Side-chain replacements in a nanobody against an RNA-directed DNA polymerase

Target, from the Araneus ventricosus RNA-directed DNA polymerase: MTHVDALSRSPINIFCISFDNILPRLKSAQDSDNEVKAIKELLRISAYEDCCDPNGILYKFVEGKELVVVPDNMQTEIIRNAHERGHTGVKYTEKHLQDYYYIPKLRQKVEKIISNCVHCI

Starting nanobody: QLQLVESGGGLVQPGGSLRLSCEASGSTSGIDSMAWYRQAPGKQRELVAWIADDGTTRYADSVKGRFTISRDNAKNTVYLQMNSLRPEDTAIYYCAAMIFGRYGPERHWGKGTPVTVSS

Predicted complex (target, then binder):
């Protein structure tokens, strides 16, 4: 039986207090994403669905919640980090992310990432 | 620690007005946006109004044209002016602040202030 557990270790050293705010990274990743850039440009001239981009950060309002839009190149990282912090299953990982992030097809992406995790409690 | 204190709730007649206040104190750096939510008996808590740091606002469809969210940047205070109140607006109203910290986003809640719209 083969185990691959290198990615399930604690996300950070407890003596290394994180001082990074993820919002600047999200904004930078949004500005590099062609689809998000197109939405931001549309918002300059008209309303577009349930979106707005205060301070250059794209949000989408879904089911009575303000969600930060996660560009494609950050979705896997955000899902993996949520799963690894708690070693939680699909439903709990999805529920946690749904409160804060807009990620299309979130359930399917969470299932794929968790199915590739060798060790899950 | 961030603290959110709501005030201004009460009993009001249909068609009346109320102004809710929410003062943020303590660890207020890093607040990305503030909002008002409400929860009626037997229902889920729902977003009513939202205001970003740059003043951008959004409203639930059920309150558009009647409610106005505003912010006093100097006081870290957000307001909800509620006009033309209806019995359906009866709920506990919660102030919320979104903070993006080192472990990702967190929504912080006040204790809530009750609003009853009744004859």
């Amino acid at each position: 039986m083969t185990h691959v557990d290198a990615l399930s270790r604690s996300p950070i050293n407890i003596f290394c207090i994180s001082f990074d705010n993820i919002l600047p990274r999200l904004k930078s990743a949004q500005d590099s994403d062609n689809e998000v850039k197109a939405i931001k440009e549309l918002l300059r001239i008209s309303a577009y669905e349930d979106c707005c981009d205060p301070n250059g950060i794209l949000y989408k309002f879904v089911e009575g919640k303000e969600l930060v839009v996660v560009p494609d190149n950050m979705q896997t990282e955000i899902i993996r980090n949520a799963h690894e912090r708690g070693h939680t299953g699909v439903k709990y990982t999805e529920k946690h992310l749904q409160d804060y992030y807009y990620i299309p097809k979130l359930r399917q992406k969470v299932e794929k990432i968790i199915s590739n995790c060798v060790h899950c409690i | 620690q961030l603290q959110l204190v709501e005030s201004g709730g009460g009993l009001v007649q249909p068609g009346g007005s109320l102004r809710l206040s929410c003062e943020a104190s303590g660890s207020t750096s890093g607040i990305d946006s503030m909002a008002w939510y409400r929860q009626a008996p037997g229902k889920q808590r729902e977003l009513v109004a939202w205001i970003a740091d740059d003043g951008t606002t959004r409203y639930a469809d059920s309150v558009k044209g009647r409610f106005t969210i505003s912010r006093d940047n100097a006081k870290n205070t957000v307001y909800l002016q509620m006009n033309s109140l209806r019995p359906e607006d009866t709920a506990i109203y919660y102030c919320a602040a979104m903070i993006f910290g080192r472990y990702g986003p967190e929504r912080h809640w006040g204790k809530g202030t009750p609003v009853t719209v009744s004859s």

Numbering is sequential along each chain, not by an antibody scheme. At the start, binder Trp50 in CDR2 lies against target Cys52, Pro54, Tyr59, Phe61 and Glu66. In CDR3, binder Phe100 meets target Leu23 and Val68, while binder Arg107 pairs with target Glu66.

All structures and outcomes here come from computation, not from measurement. Each variant is built on the template, the best design so far.

1. True or false: R58W would boost the binder's affinity for the target? Result: True, predicted affinity goes up. Binder Arg58 in CDR2 forms a salt bridge with target Asp50 and touches target Phe61. Tryptophan gives up the bridge but keeps Phe61, and backbone hydrogen bonds appear at binder Leu47 and Arg107. An aromatic neighbor may suit Phe61 better. This variant becomes the template.

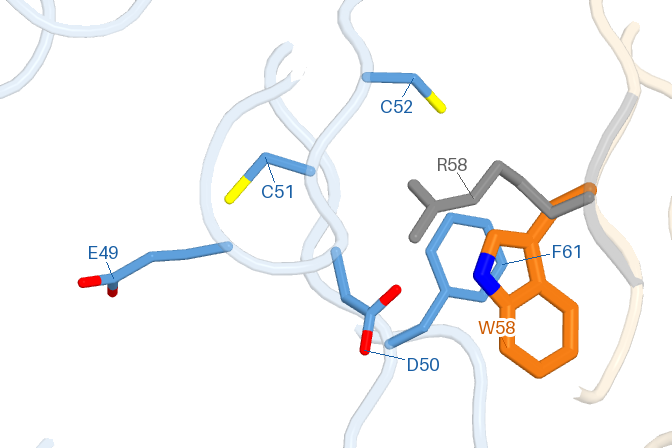
R58W near target Asp50 and Phe61, with the old side chain gray, the new one orange and target residues blue. Throughout, dashed lines are the polar contacts of just the one model drawn; some don't hold up in repeat predictions, and the text doesn't count them.

2. How does Y103F look for binding? Result: Unremarkable, with predicted binding essentially unchanged. Either ring at this CDR3 position rests against target Arg85, although a backbone hydrogen bond to it disappears. The tyrosine hydroxyl seems dispensable. The template stays.

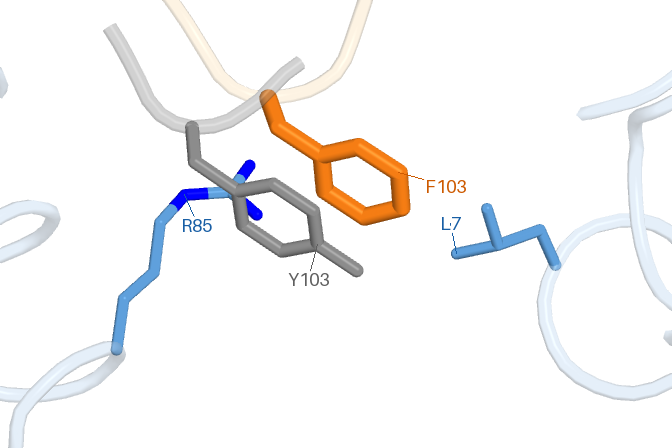
Y103F with target Leu7 and Arg85.

3. Does W50N + D54S + F100L + E106W reduce the binder's affinity? Result: Yes, predicted affinity decreases sharply. No reliable binding pose emerges, so the new contacts are unknown. Removing the rings of binder Trp50 and Phe100 plausibly strips two hydrophobic patches of their partners, but no replacement is isolated. None is kept.

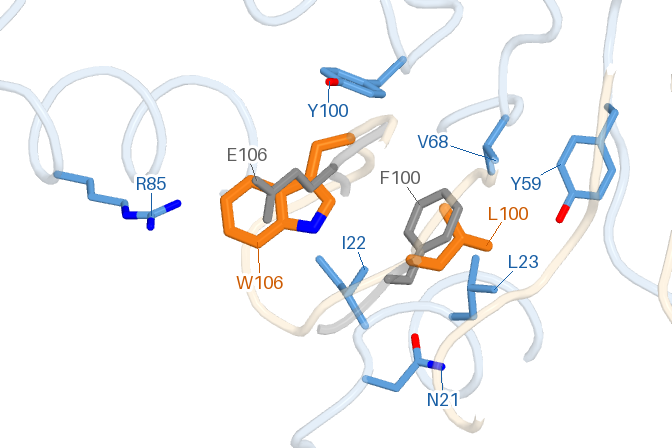
F100L and E106W overlaid on the template's pose, with target Leu23, Val68 and Tyr100.

4. Does W50N + D54Y + R102K make this binder stickier to the target? Result: No, it is modelled as far less sticky. Of tryptophan's broad footprint, binder Asn50 retains only target Phe61 and Glu66. Binder Tyr54 lacks aspartate's hydrogen bond to the target Asn55 backbone, and binder position 102 remains peripheral. The pose shifts and binder Arg107 loses its salt bridge, perhaps because asparagine is too small to anchor CDR2. The template stays.

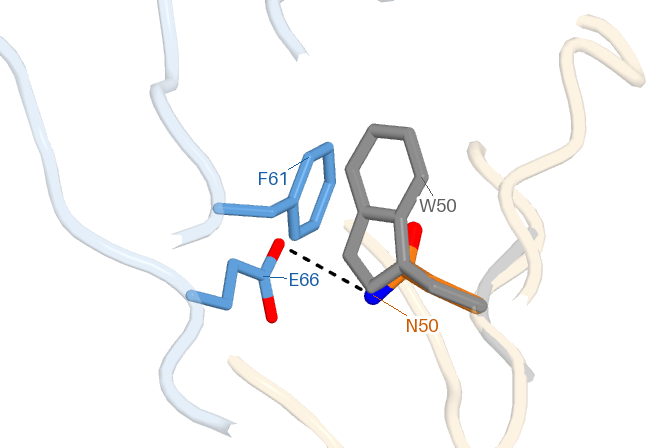
W50N with target Phe61 and Glu66, the template overlaid on the variant's pose.

5. True or false: D32N + R102L + Y103F + G104P would boost affinity? Result: False; computed affinity stays about level. In CDR1, binder Asn32 trades a hydrogen bond to target Tyr59 for contact with target Leu23. Binder Phe103 reaches target Ile22, binder Pro104 gains target Arg85 and His96, and binder position 102 still only grazes target Asp20. The added contacts bring no net benefit, and the template stays.

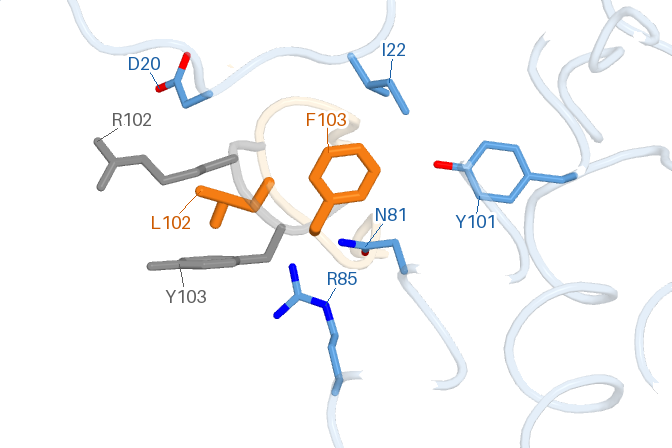
Y103F and R102L with target Asp20, Ile22 and Arg85.

6. How does D54V + W58I + F100I look for binding? Result: Poor; predicted binding deteriorates greatly. The binder cannot be placed with confidence. Valine cannot supply aspartate's hydrogen bond to target Asn55, and isoleucines may cover target Phe61, Leu23 and Val68 less well than flat rings do. The variant is dropped.

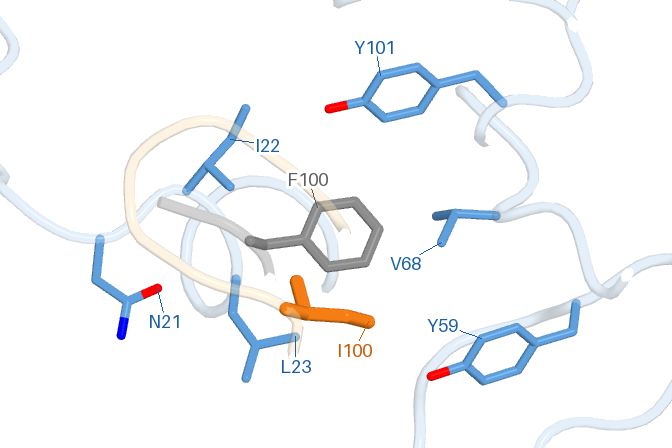
F100I with target Leu23, Tyr59 and Val68.

7. Does F100Y + R102K + R107Y reduce affinity? Result: Yes, expected affinity decreases steeply. No dependable pose is found. A hydroxyl at binder position 100 may be unwelcome beside nonpolar target Leu23 and Val68, but the other replacements, including removal of the salt-bridging binder Arg107, cloud that inference. The template stays.

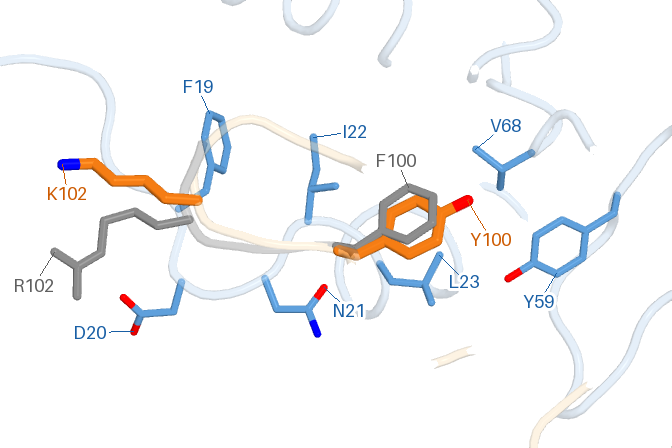
F100Y and R102K with target Asp20, Leu23 and Val68.

8. Does D32N + Y103F + R107Y make this binder stickier? Result: Yes, it is predicted to be stickier. Binder Tyr107 replaces the salt bridge to target Glu66 with a hydrogen bond and still lies against target Tyr100. Binder Asn32 keeps the bond to target Tyr59. Binder Phe103 and Gly101 gain backbone hydrogen bonds to target Tyr101 and Ile22 respectively, and binder Phe100 reaches target Leu26. CDR3 may be better seated, though no single replacement earns the credit. This becomes the template.

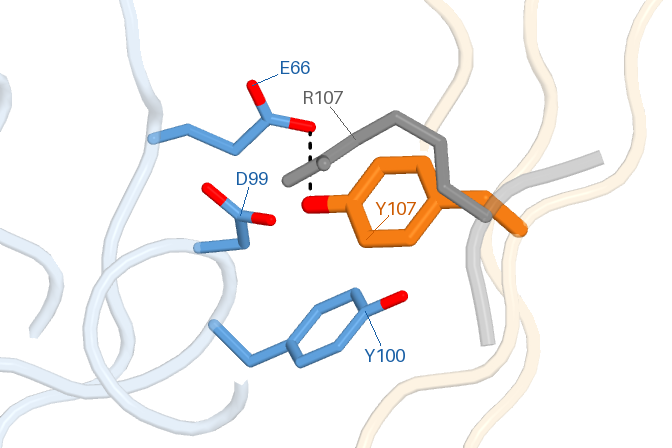
R107Y with target Glu66, Asp99 and Tyr100.

9. True or false: F103K would boost affinity? Result: False; predicted affinity goes far down. Binder Phe103 lies against target Arg85, whereas lysine hardly reaches it and loses the backbone bond to target Tyr101. A ring can rest on arginine's flat guanidinium group, while another positive charge is probably repelled. The template keeps Phe103.

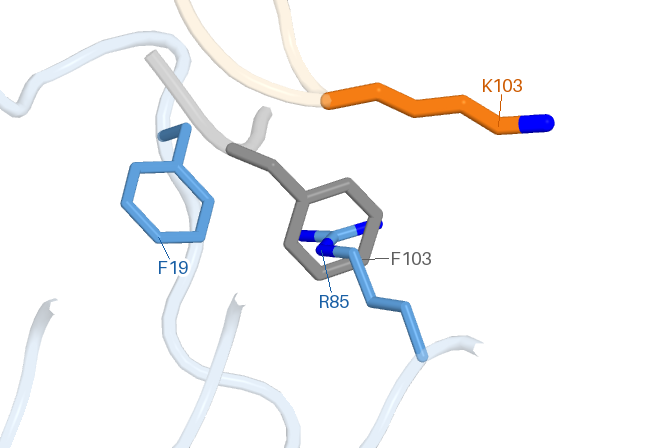
F103K with target Phe19 and Arg85, the template overlaid on the variant's pose.

10. How does S33T look for binding? Result: Poor; modelled binding deteriorates markedly. Neither residue at this CDR1 position holds a steady contact with the target, so the contacts do not explain the loss. The template stays.

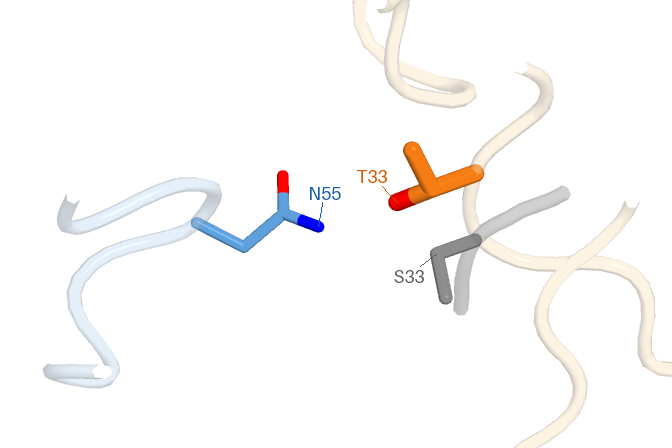
S33T with target Asn55.

11. Does W50F + F100M + F103L + Y107R reduce affinity? Result: Yes, computed affinity decreases greatly. The pose shifts: binder Phe50 loses target Cys52 and Tyr59, binder Met100 loses target Leu26 and Val68, and binder Leu103 only brushes target Arg85. Binder Arg107 restores its salt bridge, apparently too little to offset the lost aromatic surface. The variant is dropped.

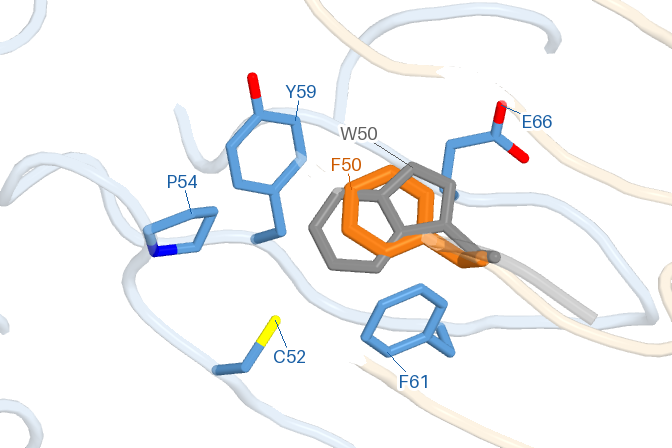
W50F with target Cys52, Pro54, Tyr59, Phe61 and Glu66.

12. Does F100M alone make this binder stickier? Result: No, it is predicted to be less sticky. Methionine keeps target Leu23 and gains Ile22, but lets go of Leu26 and Val68. This hydrophobic patch seems to prefer a rigid, nonpolar ring to a flexible chain. The template keeps Phe100.

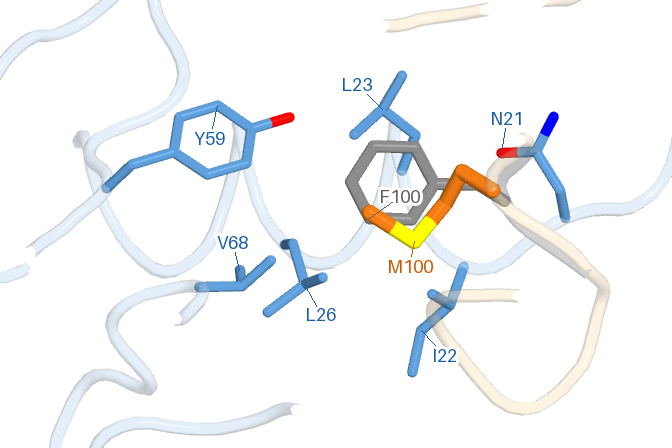
F100M with target Ile22, Leu23, Leu26 and Val68.

13. True or false: G101K + G104R would boost affinity? Result: False; expected affinity goes down sharply. No trustworthy pose remains. In the template, binder Gly101 bonds to the target Ile22 backbone, and binder Gly104 skims target Ile22 and Tyr101. Two long, positive side chains might crowd CDR3 or repel target Arg85. Neither is kept.

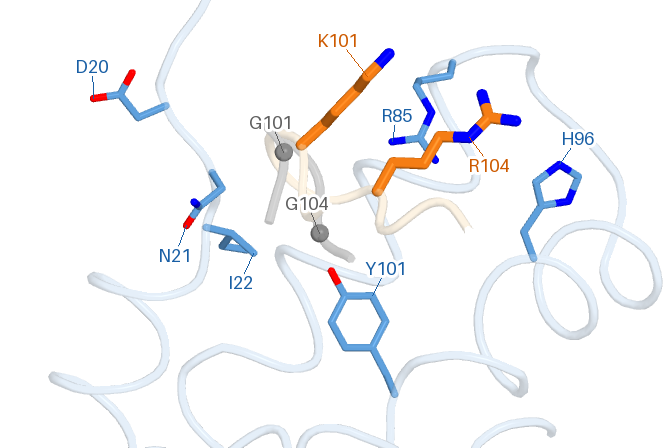
G104R and G101K with target Ile22, Arg85 and Tyr101.

14. How does S33T + T57I + W58Y + Y107R look for binding? Result: Promising: predicted binding improves. Binder Thr33 now touches target Tyr59 and hydrogen-bonds to target Glu66, so its effect seems to depend on context, given variant 10. Glu66 also gains a bond from binder Trp50 and a salt bridge from binder Arg107, while losing binder Tyr37. Binder Tyr58 holds target Asp50 and Phe61, and binder Ile57 merely grazes target Cys52. The reorganized bonds around Glu66 may explain the gain. All four replacements enter the template.

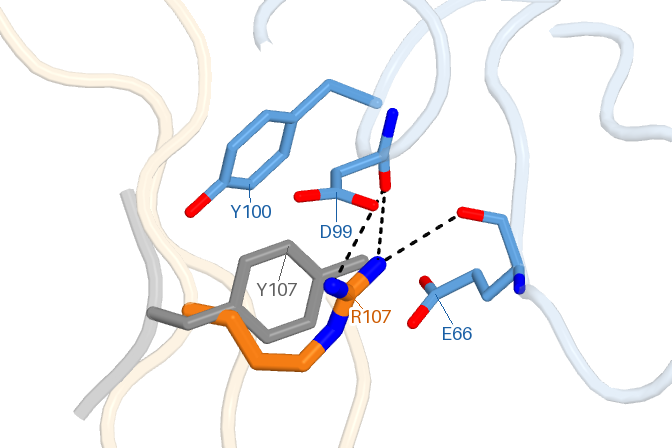
Y107R with target Glu66, Asp99 and Tyr100.

15. Does I99R + G101Q reduce affinity? Result: No, predicted affinity increases. Binder Gln101 recovers the backbone bond to target Ile22 that variant 14 lost, and binder Phe100 gains target Ile22 and Leu26. Binder position 99 has no lasting target contact before or after. The pair may act by shaping CDR3, and both are carried forward.

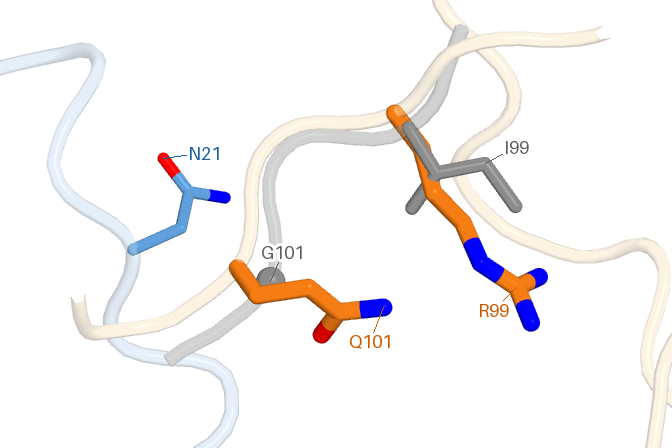
G101Q and I99R with target Asn21.

16. Does A52L + Y58R + R107N make this binder stickier? Result: No, it is modelled as far less sticky. Its pose is uncertain. Leucine may crowd target Pro54, arginine removes the ring beside target Phe61, and short, neutral asparagine cannot form a salt bridge with target Glu66. These effects cannot be separated, and the template stays.

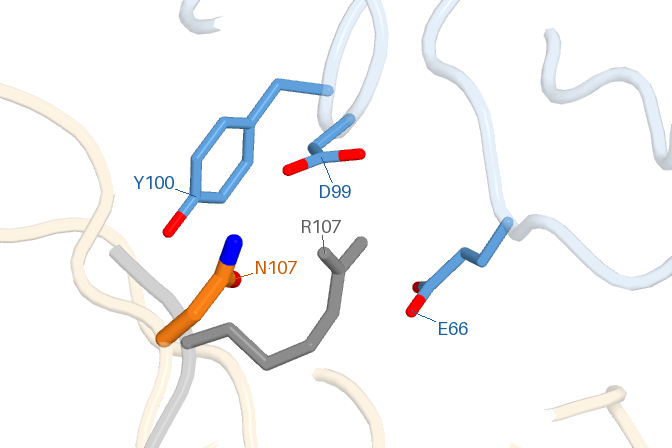
R107N overlaid on the template's pose, with target Glu66, Asp99 and Tyr100.

The best design is variant 15, predicted to bind far better than the start. It carries D32N + S33T + T57I + R58Y + I99R + G101Q + Y103F.

Final sequence: QLQLVESGGGLVQPGGSLRLSCEASGSTSGINTMAWYRQAPGKQRELVAWIADDGTIYYADSVKGRFTISRDNAKNTVYLQMNSLRPEDTAIYYCAAMRFQRFGPERHWGKGTPVTVSS

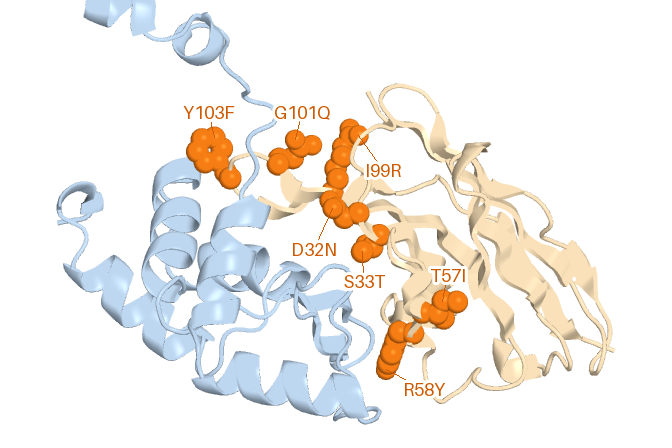
The final complex, with the target pale blue, the binder pale orange and side chains that differ from the start as orange spheres.

The predictions favor a binder with an aromatic framework of contacts: Trp50 across the target patch around Tyr59, Phe100 against target Leu23, Leu26 and Val68, tyrosine or tryptophan at 58 beside target Phe61, and phenylalanine or tyrosine at 103 against target Arg85. They also favor polar partners for target Glu66, such as binder Arg107 or, in one setting, Tyr107, and a backbone bond from binder position 101 to target Ile22. Binder Thr33 is favored only in combination. They argue against shrinking the aromatic anchors, placing lysine beside target Arg85, and giving binder positions 101 and 104 long, positive side chains together.